A binder for a helical surface lined with carboxylates, lysines and exposed hydrocarbon faces a chemical problem: it must cover the greasy patches without stripping water from polar groups that it cannot pair. The surface here belonged to an RNA polymerase sigma-70 region 2 domain-containing protein from Sphingobacteriia, and the binder was a nanobody. All structures and changes in binding described here were predicted, not measured.

Target sequence: MKEFEKYTDGEVIQKVVKGETKLFEIIIRRYNPFLYKIGRSYNYKHEDTQDLMQDTFIDVFIGLPKFENRSTLKTWIIKIMLNNCYKMQQKWSAKV

Starting nanobody: EVQLQASGGGFVQPGGSLRLSCAASGATSSRSYQGWFRQAPGKEREFVSAITGRIGGNHYYADSVKGRFTISRDNSKNTVYLQMNSLRAEDTATYYCAWAPRGGFLFFFDYWGQGTQVTVSS

Predicted starting complex, target first:
């Protein structure tokens, strides 16, 4: 079994918050495909989608100590990605 | 292989300022994430600041440093700076820089050098 398949999202969060920041890779690998689909659904180019995904994962990383499990981690990450996509769309519209 | 050298630490009085530098060598750079973490004695390592690699990229700050610290980058030198103003005793820590290449938010938070000591004391 691959190491990252052993951990629940909750277990990873606890370890990352306590300083095992390498384990954040697990969250990235789990959710990359979902975030990529979101960026592409906004018609962003591949490169802009990758940048939005990177922004999203740093937002998630910063916010992990404050994550209260009121939703699933997946739902929370997707919300952040959608917000980032919306912000980029606003910037694009303002330049027209 | 990427190597990171953080520098610019020192002793400073409360309210003072320092500018940290993080030079990356071995990086095939553009549009990377770069940032800073810190660790005080007896505490866990914590996020301080990050800057994205995209043009006009985002600047990220921990709540404890917002409004006092400013991150910037010189891509021609592969160097990231952290301007630290209005320093407080609780900012005392070893400061580590981190680097991640574009296209992968890989787990390069472990690409950090020896760090540079910042001591804020009267």
């Amino acid at each position: 079994m691959k190491e990252f398949e052993k951990y629940t999202d909750g277990e990873v969060i606890q370890k990352v918050v306590k300083g095992e920041t390498k384990l954040f890779e697990i969250i990235i690998r789990r959710y990359n495909p979902f975030l990529y689909k979101i960026g592409r659904s906004y018609n962003y180019k591949h490169e802009d989608t990758q940048d939005l995904m990177q922004d999203t994962f740093i937002d998630v990383f910063i916010g992990l100590p404050k994550f209260e499990n009121r939703s699933t981690l997946k739902t929370w990450i997707i919300k952040i990605m959608l917000n980032n996509c919306y912000k980029m769309q606003q910037k694009w519209s303002a330049k027209v | 292989e990427v190597q990171l050298q953080a520098s610019g630490g020192g002793f400073v009085q409360p309210g003072g300022s320092l500018r940290l530098s993080c030079a990356a060598s071995g990086a095939t750079s553009s549009r990377s994430y770069q940032g800073w973490f810190r660790q005080a004695p007896g505490k866990e390592r914590e996020f301080v600041s990050a800057i994205t690699g995209r043009i006009g990229g985002n600047h990220y700050y921990a709540d404890s440093v917002k409004g006092r610290f400013t991150i910037s980058r010189d891509n021609s030198k592969n160097t990231v700076y952290l301007q630290m103003n209005s320093l407080r005793a609780e900012d005392t820590a070893t400061y580590y820089c981190a680097w991640a290449p574009r296209g992968g938010f890989l787990f390069f938070f472990d690409y950090w050098g020896q760090g540079t000591q910042v001591t804020v004391s009267s």

Residues were numbered sequentially along each chain, without an antibody numbering scheme. Every swap was in the nanobody, and each variant was compared with its parent, the best design up to that point. At the start, the nanobody's framework residues Phe37, Phe47 and Tyr60 covered target Ile58, Phe61 and Ile62, while its loops reached the acidic Asp51 and Asp55.

## Variant 1

Swapping Arg54 to Ser, Phe107 to Ile and Asp110 to Ala left computed binding about level. Arg54, in CDR2, had formed a salt bridge with target Asp55 but lay near the like charge of target Lys91, so serine removed both an attraction and a possible repulsion. In CDR3, Ile107 lost the phenylalanine's contact with target Phe24, and Ala110 gave up only a faint one. The parent was kept.

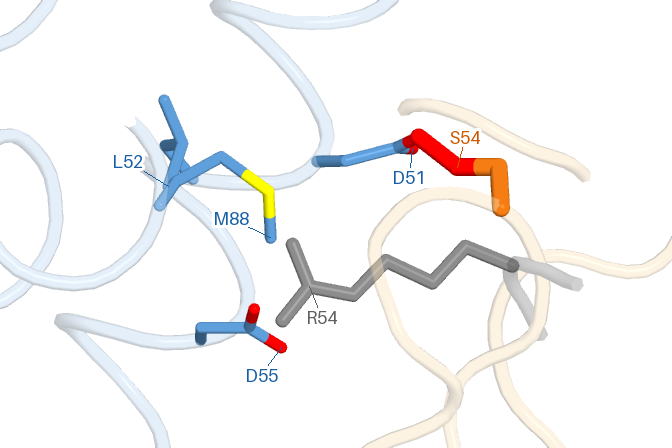
Arg54 to Ser near target Asp51, Leu52, Asp55 and Met88, with the old side chain gray, the new one orange and target residues blue. The close-ups each come from a single predicted structure, whose polar contacts are dashed; the text follows the consensus of the predictions, so the two can differ.

## Variant 2

With Arg31 to Pro and Gly104 to Ala, computed binding hardly moved. Position 31, in CDR1, made no lasting contact in either form, and position 104 only grazed target Gln54. Elsewhere, modest gains came with the loss of the contact between Phe105 and target Ile28. Neither swap was retained.

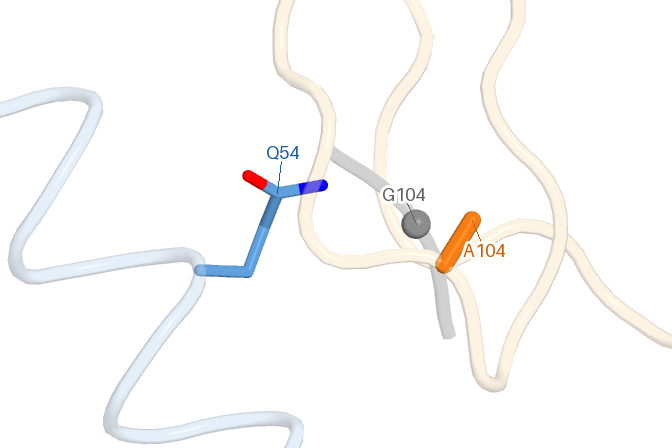
Gly104 to Ala beside target Gln54.

## Variant 3

Phe107 to Val and Phe109 to Glu also made no appreciable difference to computed binding. The smaller valine left target Phe24, while Glu109 settled against target Lys22 and Arg102 gained a salt bridge with target Glu47. These changes may have offset one another, and the parent stayed.

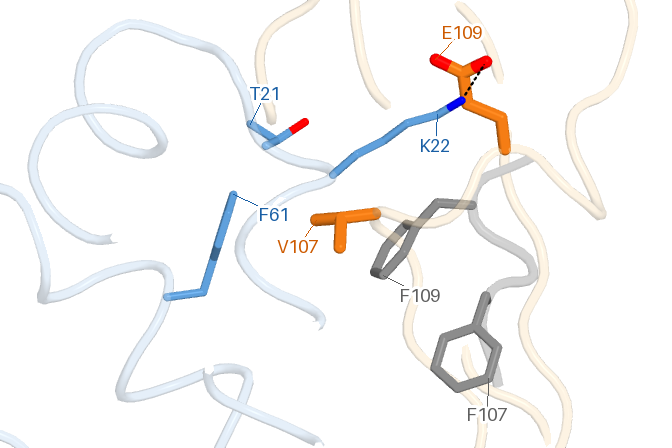
Phe107 to Val and Phe109 to Glu near target Thr21, Lys22 and Phe61, with the old binder laid onto the new pose.

## Variant 4

Gly56 to Leu, Phe105 to Asn and Phe108 to Asn raised computed binding. Asn105 only brushed the target where phenylalanine had lain against Ile28 and Phe57, and positions 56 and 108 had no persistent contacts before or after. The gains appeared elsewhere, including a backbone hydrogen bond from Leu106 to target Gln54. Removing two bulky rings may have let CDR3 settle differently, although no single swap could be credited. This variant became the parent.

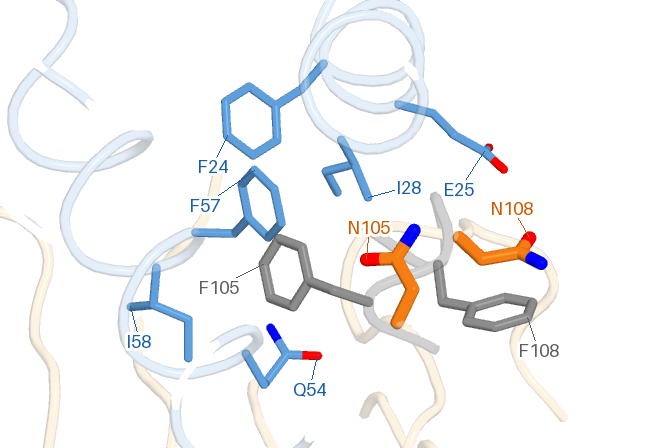
Phe105 to Asn and Phe108 to Asn near target Phe24, Glu25, Ile28, Gln54 and Phe57.

## Variant 5

Computed binding went up with Thr52 to Ser, Arg54 to Ser and Phe107 to Ile. Ser52 kept the hydrogen bond to target Asp55, Ser54 replaced a salt bridge with another such bond, and Tyr33 added its own. Small hydroxyl groups could plausibly crowd around a carboxylate more easily than a long arginine. Ile107 held target Phe24, Ile58 and Phe61, giving up Ile28. Two of these swaps had appeared without benefit in variant 1, so their value probably depended on the surrounding loops. All three were carried forward.

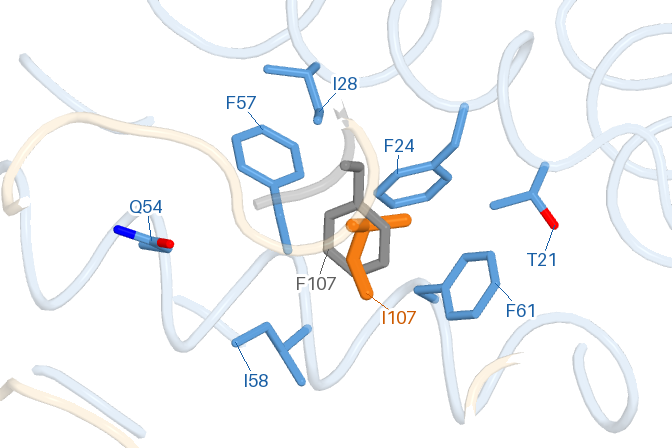
Phe107 to Ile among target Phe24, Ile28, Ile58 and Phe61.

## Variant 6

Pro101 to Asp and Ile107 to Leu sent computed binding sharply down. Positions 101 and 106 both lost their backbone hydrogen bonds to target Gln54, and Leu107 no longer reached target Ile58. Proline may have held the loop in shape, and aspartate brought negative charge toward an acidic helix. The variant was discarded.

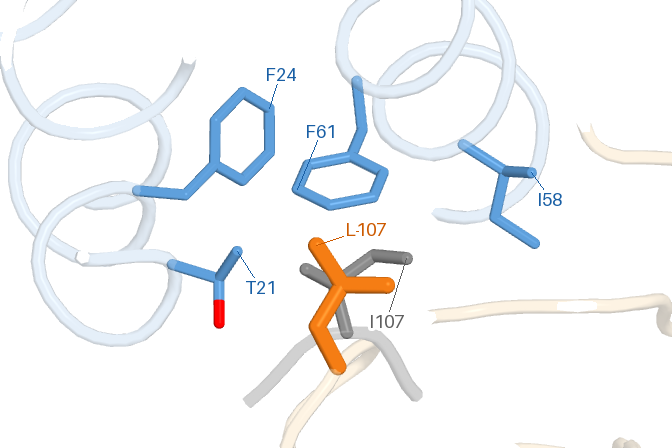
Ile107 to Leu near target Phe24, Ile58 and Phe61.

## Variant 7

After Ser29 to Phe, Gly104 to Ser and Leu106 to Ile, computed binding fell steeply. Position 29 remained out of contact, and Ser104 preserved the backbone bond to target Gln54. Ile106, however, traded its own bond for close contact with target Gln54 and Ile58, while Ile107 lost Ile58. Branching next to the backbone at 106 may have disturbed the loop. The parent remained.

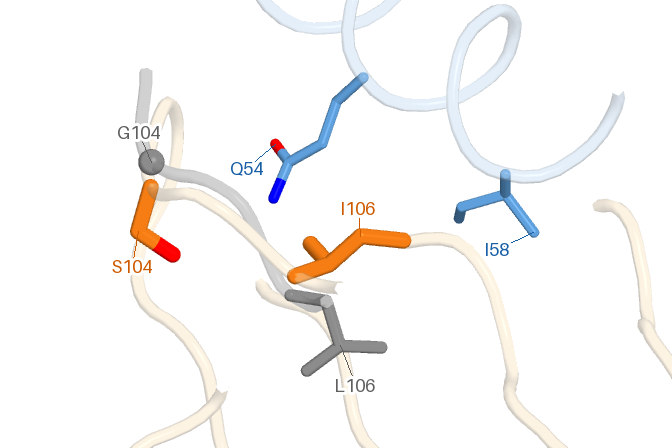
Leu106 to Ile and Gly104 to Ser beside target Gln54 and Ile58.

## Variant 8

The swaps Tyr33 to Phe, Ala100 to Val and Asn105 to Arg caused a large drop in computed binding. Without its hydroxyl, residue 33 lost hydrogen bonds to target Asp55 and the backbone of Asp51, retaining only Ile58. Val100, like alanine, scarcely met the target. Arg105 left target Ile28 for a salt bridge with Glu25, but also approached the positive Arg29. The new ion pair apparently could not repay the losses, and nothing was kept.

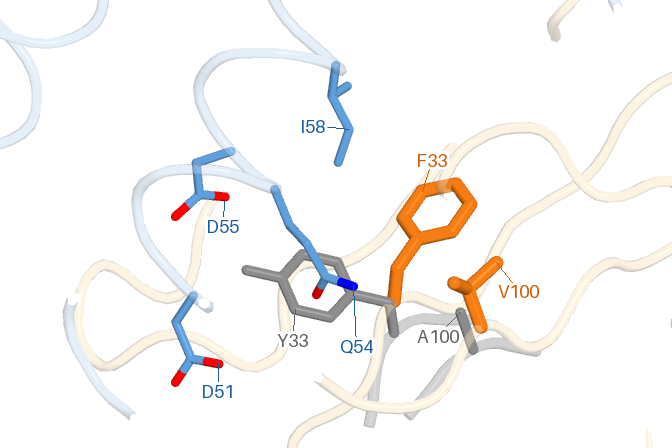
Tyr33 to Phe and Ala100 to Val near target Asp51, Gln54, Asp55 and Ile58.

## Variant 9

Gly53 to Leu, Ala100 to Gly and Ile107 to Arg drove computed binding far down. No reliable bound arrangement emerged, so new contacts could not be assigned. Placing a charge where isoleucine had met target Phe24, Ile58 and Phe61 was a plausible cause, though the other swaps could have contributed. The variant was dropped.

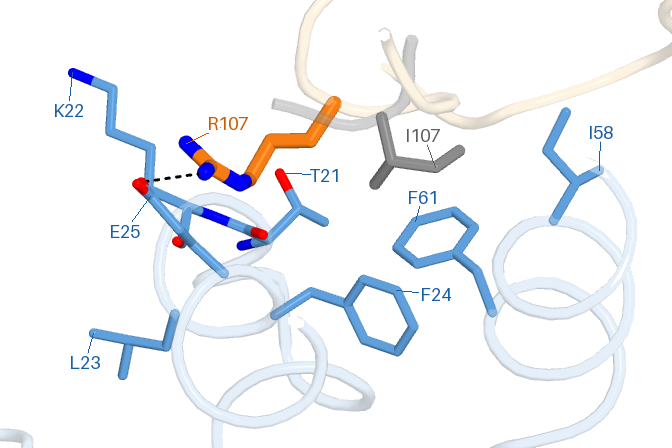
Ile107 to Arg near target Phe24, Glu25, Ile58 and Phe61.

## Variant 10

Combining Arg31 to Lys, Ser54 to Asn and Ile107 to Leu lowered computed binding greatly. Arg31, idle in the starting design, had by now formed salt bridges with target Asp48 and Asp51, and lysine kept neither. Asn54 and Leu107 preserved their predecessors' partners, yet Leu106 lost its bond to target Gln54, as in the earlier Leu107 variant. Both the broad guanidinium at 31 and the exact shape at 107 may have mattered. The parent stood.

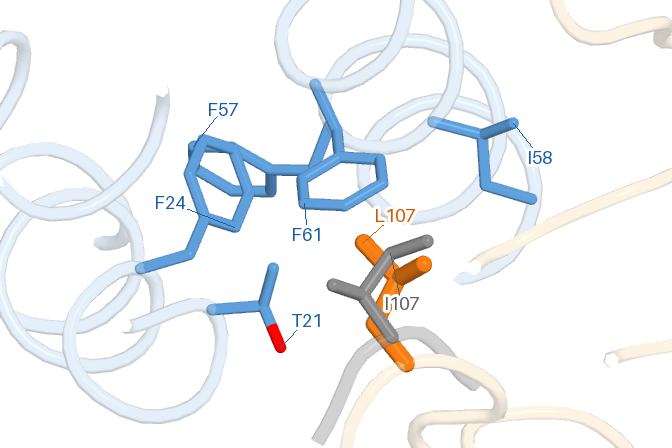
Ile107 to Leu among target Phe24, Phe57, Ile58 and Phe61.

## Variant 11

Gly104 to Ser with Asp110 to Ala brought computed binding up. Ser104 maintained the backbone bond to target Gln54, while Ala110 surrendered a salt bridge with target Lys22. Nearby, Asn108 gained contact with target Phe24, and Phe109 with Glu25. An exposed ion pair may have been worth less than this closer fit. The result also suggested that Ser104 alone had not caused the drop in variant 7. This became the new parent.

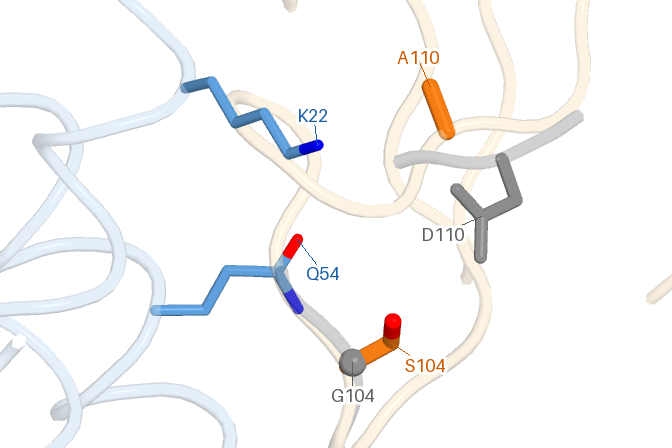
Gly104 to Ser and Asp110 to Ala near target Gln54 and Lys22.

## Variant 12

Computed binding went down with Tyr33 to Gly and Leu56 to Ile. Ile56 kept the contacts that leucine had developed with target Lys87 and Met88, and added Asn84. Gly33 lost the tyrosine's hydrogen bonds and ring contacts, making it the likelier cause, and CDR3 lost backbone bonds to target Gln54. Neither swap was adopted.

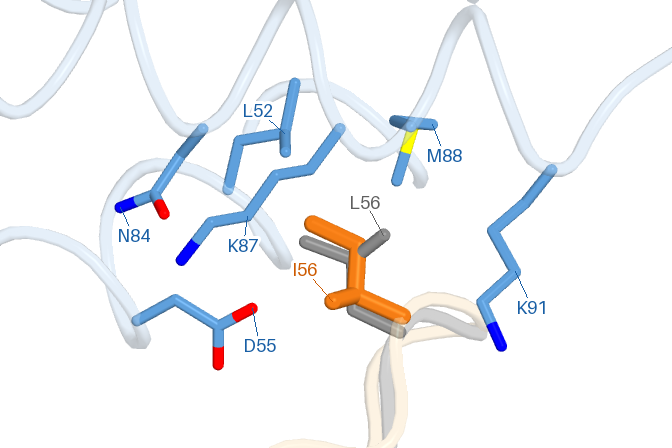
Leu56 to Ile near target Asn84, Lys87, Met88 and Lys91.

## Variant 13

Leu56 to Gly, Ile107 to Val and Asn108 to Phe produced a steep fall in computed binding. Gly56 let go of target Lys87 and Met88. Phe108 took over the hydrophobic patch from residue 107, but its ring could not reproduce the asparagine's hydrogen bonds to the backbone of target Thr21 and Lys22. Covering the patch was apparently not enough, and the parent was retained.

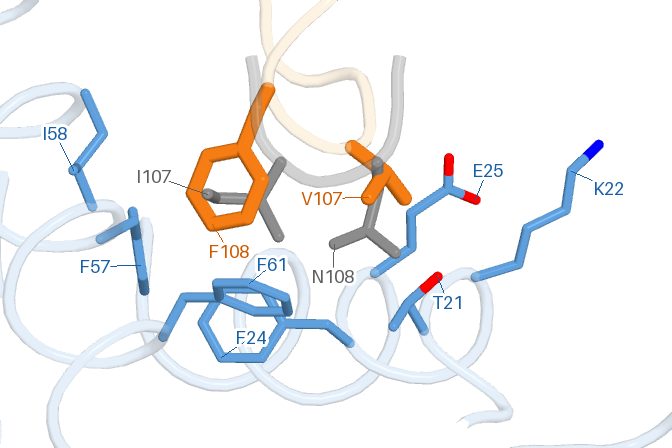
Asn108 to Phe and Ile107 to Val near target Thr21, Lys22, Phe24, Ile58 and Phe61, with the old binder laid onto the new pose.

## Variant 14

Asn105 to Ile, Ile107 to Phe and Asn108 to Leu reduced computed binding. Ile105 only skimmed target Ile28, Phe107 missed target Phe24, and Leu108 rested against target Lys22 without the asparagine's hydrogen bonds. This stretch seemed to need polar residues around its hydrophobic center. The variant was set aside.

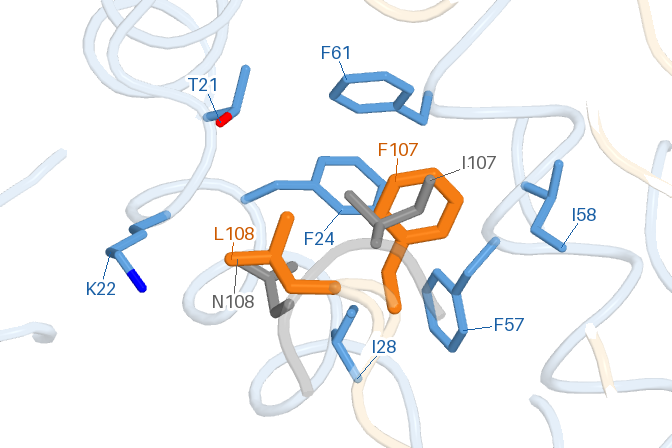
Asn108 to Leu and Ile107 to Phe near target Thr21, Lys22, Phe24, Ile58 and Phe61.

## Variant 15

With Tyr33 to Ser, Ala100 to Arg and Arg102 to Lys, computed binding dropped heavily. Arg100 added a salt bridge with target Asp51, and Lys102 kept those with Asp48 and Asp51, though not the bond to the backbone of Glu47. Ser33 was probably too short to stand in for tyrosine, and positions 101 and 104 lost their bonds to target Gln54. Extra charge pairing did not compensate, so the parent stayed.

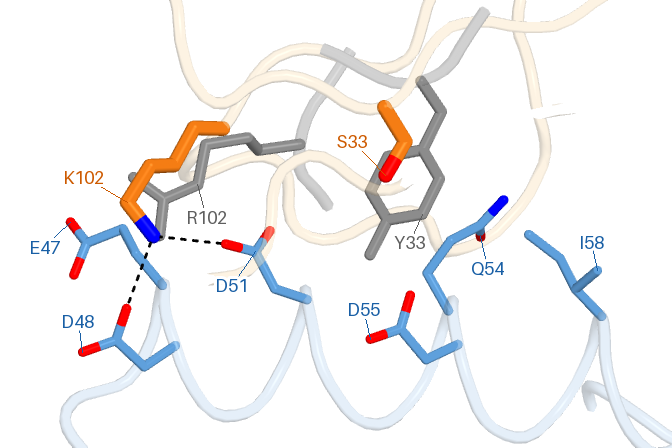
Arg102 to Lys and Tyr33 to Ser near target Glu47, Asp48, Asp51, Gln54 and Asp55.

## Variant 16

Ile55 to Asp, Leu56 to Trp and Ile107 to Tyr took computed binding down by a wide margin. Asp55 of the nanobody largely lost the isoleucine's hold on target Met88 and Trp92, nonpolar partners poorly suited to a carboxylate. Trp56 reached target Met88 and Lys91, but Tyr107 retained only target Phe61, and CDR3 lost hydrogen bonds to target Gln54 and Thr21. The swaps were not kept.

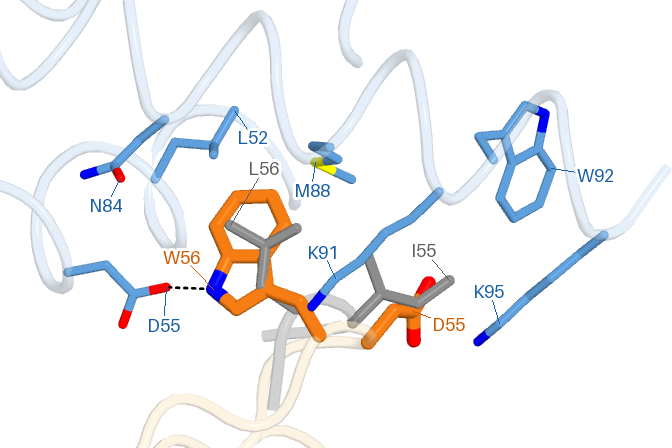
Leu56 to Trp and Ile55 to Asp near target Met88, Lys91, Trp92 and Lys95.

## What the predictions favored

Variant 11 was the best design overall, with a confidently modelled interface and computed binding far above that of the start. It combined the swaps of variants 4, 5 and 11.

Final nanobody: EVQLQASGGGFVQPGGSLRLSCAASGATSSRSYQGWFRQAPGKEREFVSAISGSILGNHYYADSVKGRFTISRDNSKNTVYLQMNSLRAEDTATYYCAWAPRGSNLINFAYWGQGTQVTVSS

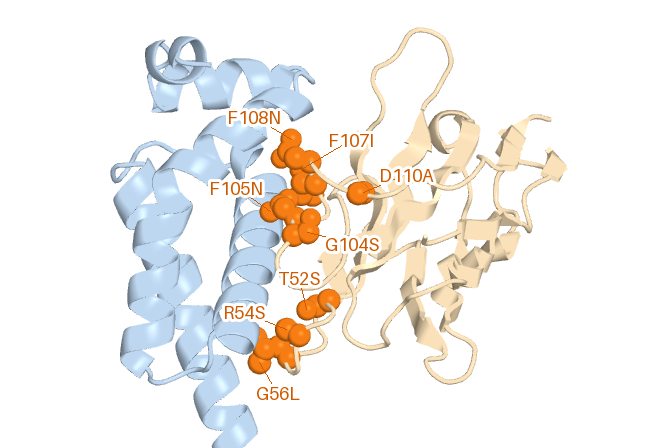
The final complex, with the target pale blue, the nanobody pale orange and side chains that differ from the start as orange spheres.

Because swaps came in groups, the preferences at individual positions remained inferences. Around target Asp55, the predictions favored hydroxyl groups from Tyr33, Ser52, Ser54 and Tyr60, and at target Asp48 and Asp51 they favored Arg31 and Arg102. Target Gln54 was held by backbone bonds from nanobody positions 101, 104 and 106. The hydrophobic patch of target Phe24, Ile58, Phe61 and Ile62 suited Ile107 together with framework Phe47 and Tyr60, while target Met88 and Trp92 suited the aliphatic Ile55 and Leu56. Asparagine was favored at 105 and 108, with the latter bonding to the target backbone.

The predictions argued against replacing Tyr33, putting charge on the hydrophobic patches, making the neighbors of Ile107 greasier, or gaining a salt bridge at the cost of the backbone hydrogen bonds that anchored CDR3.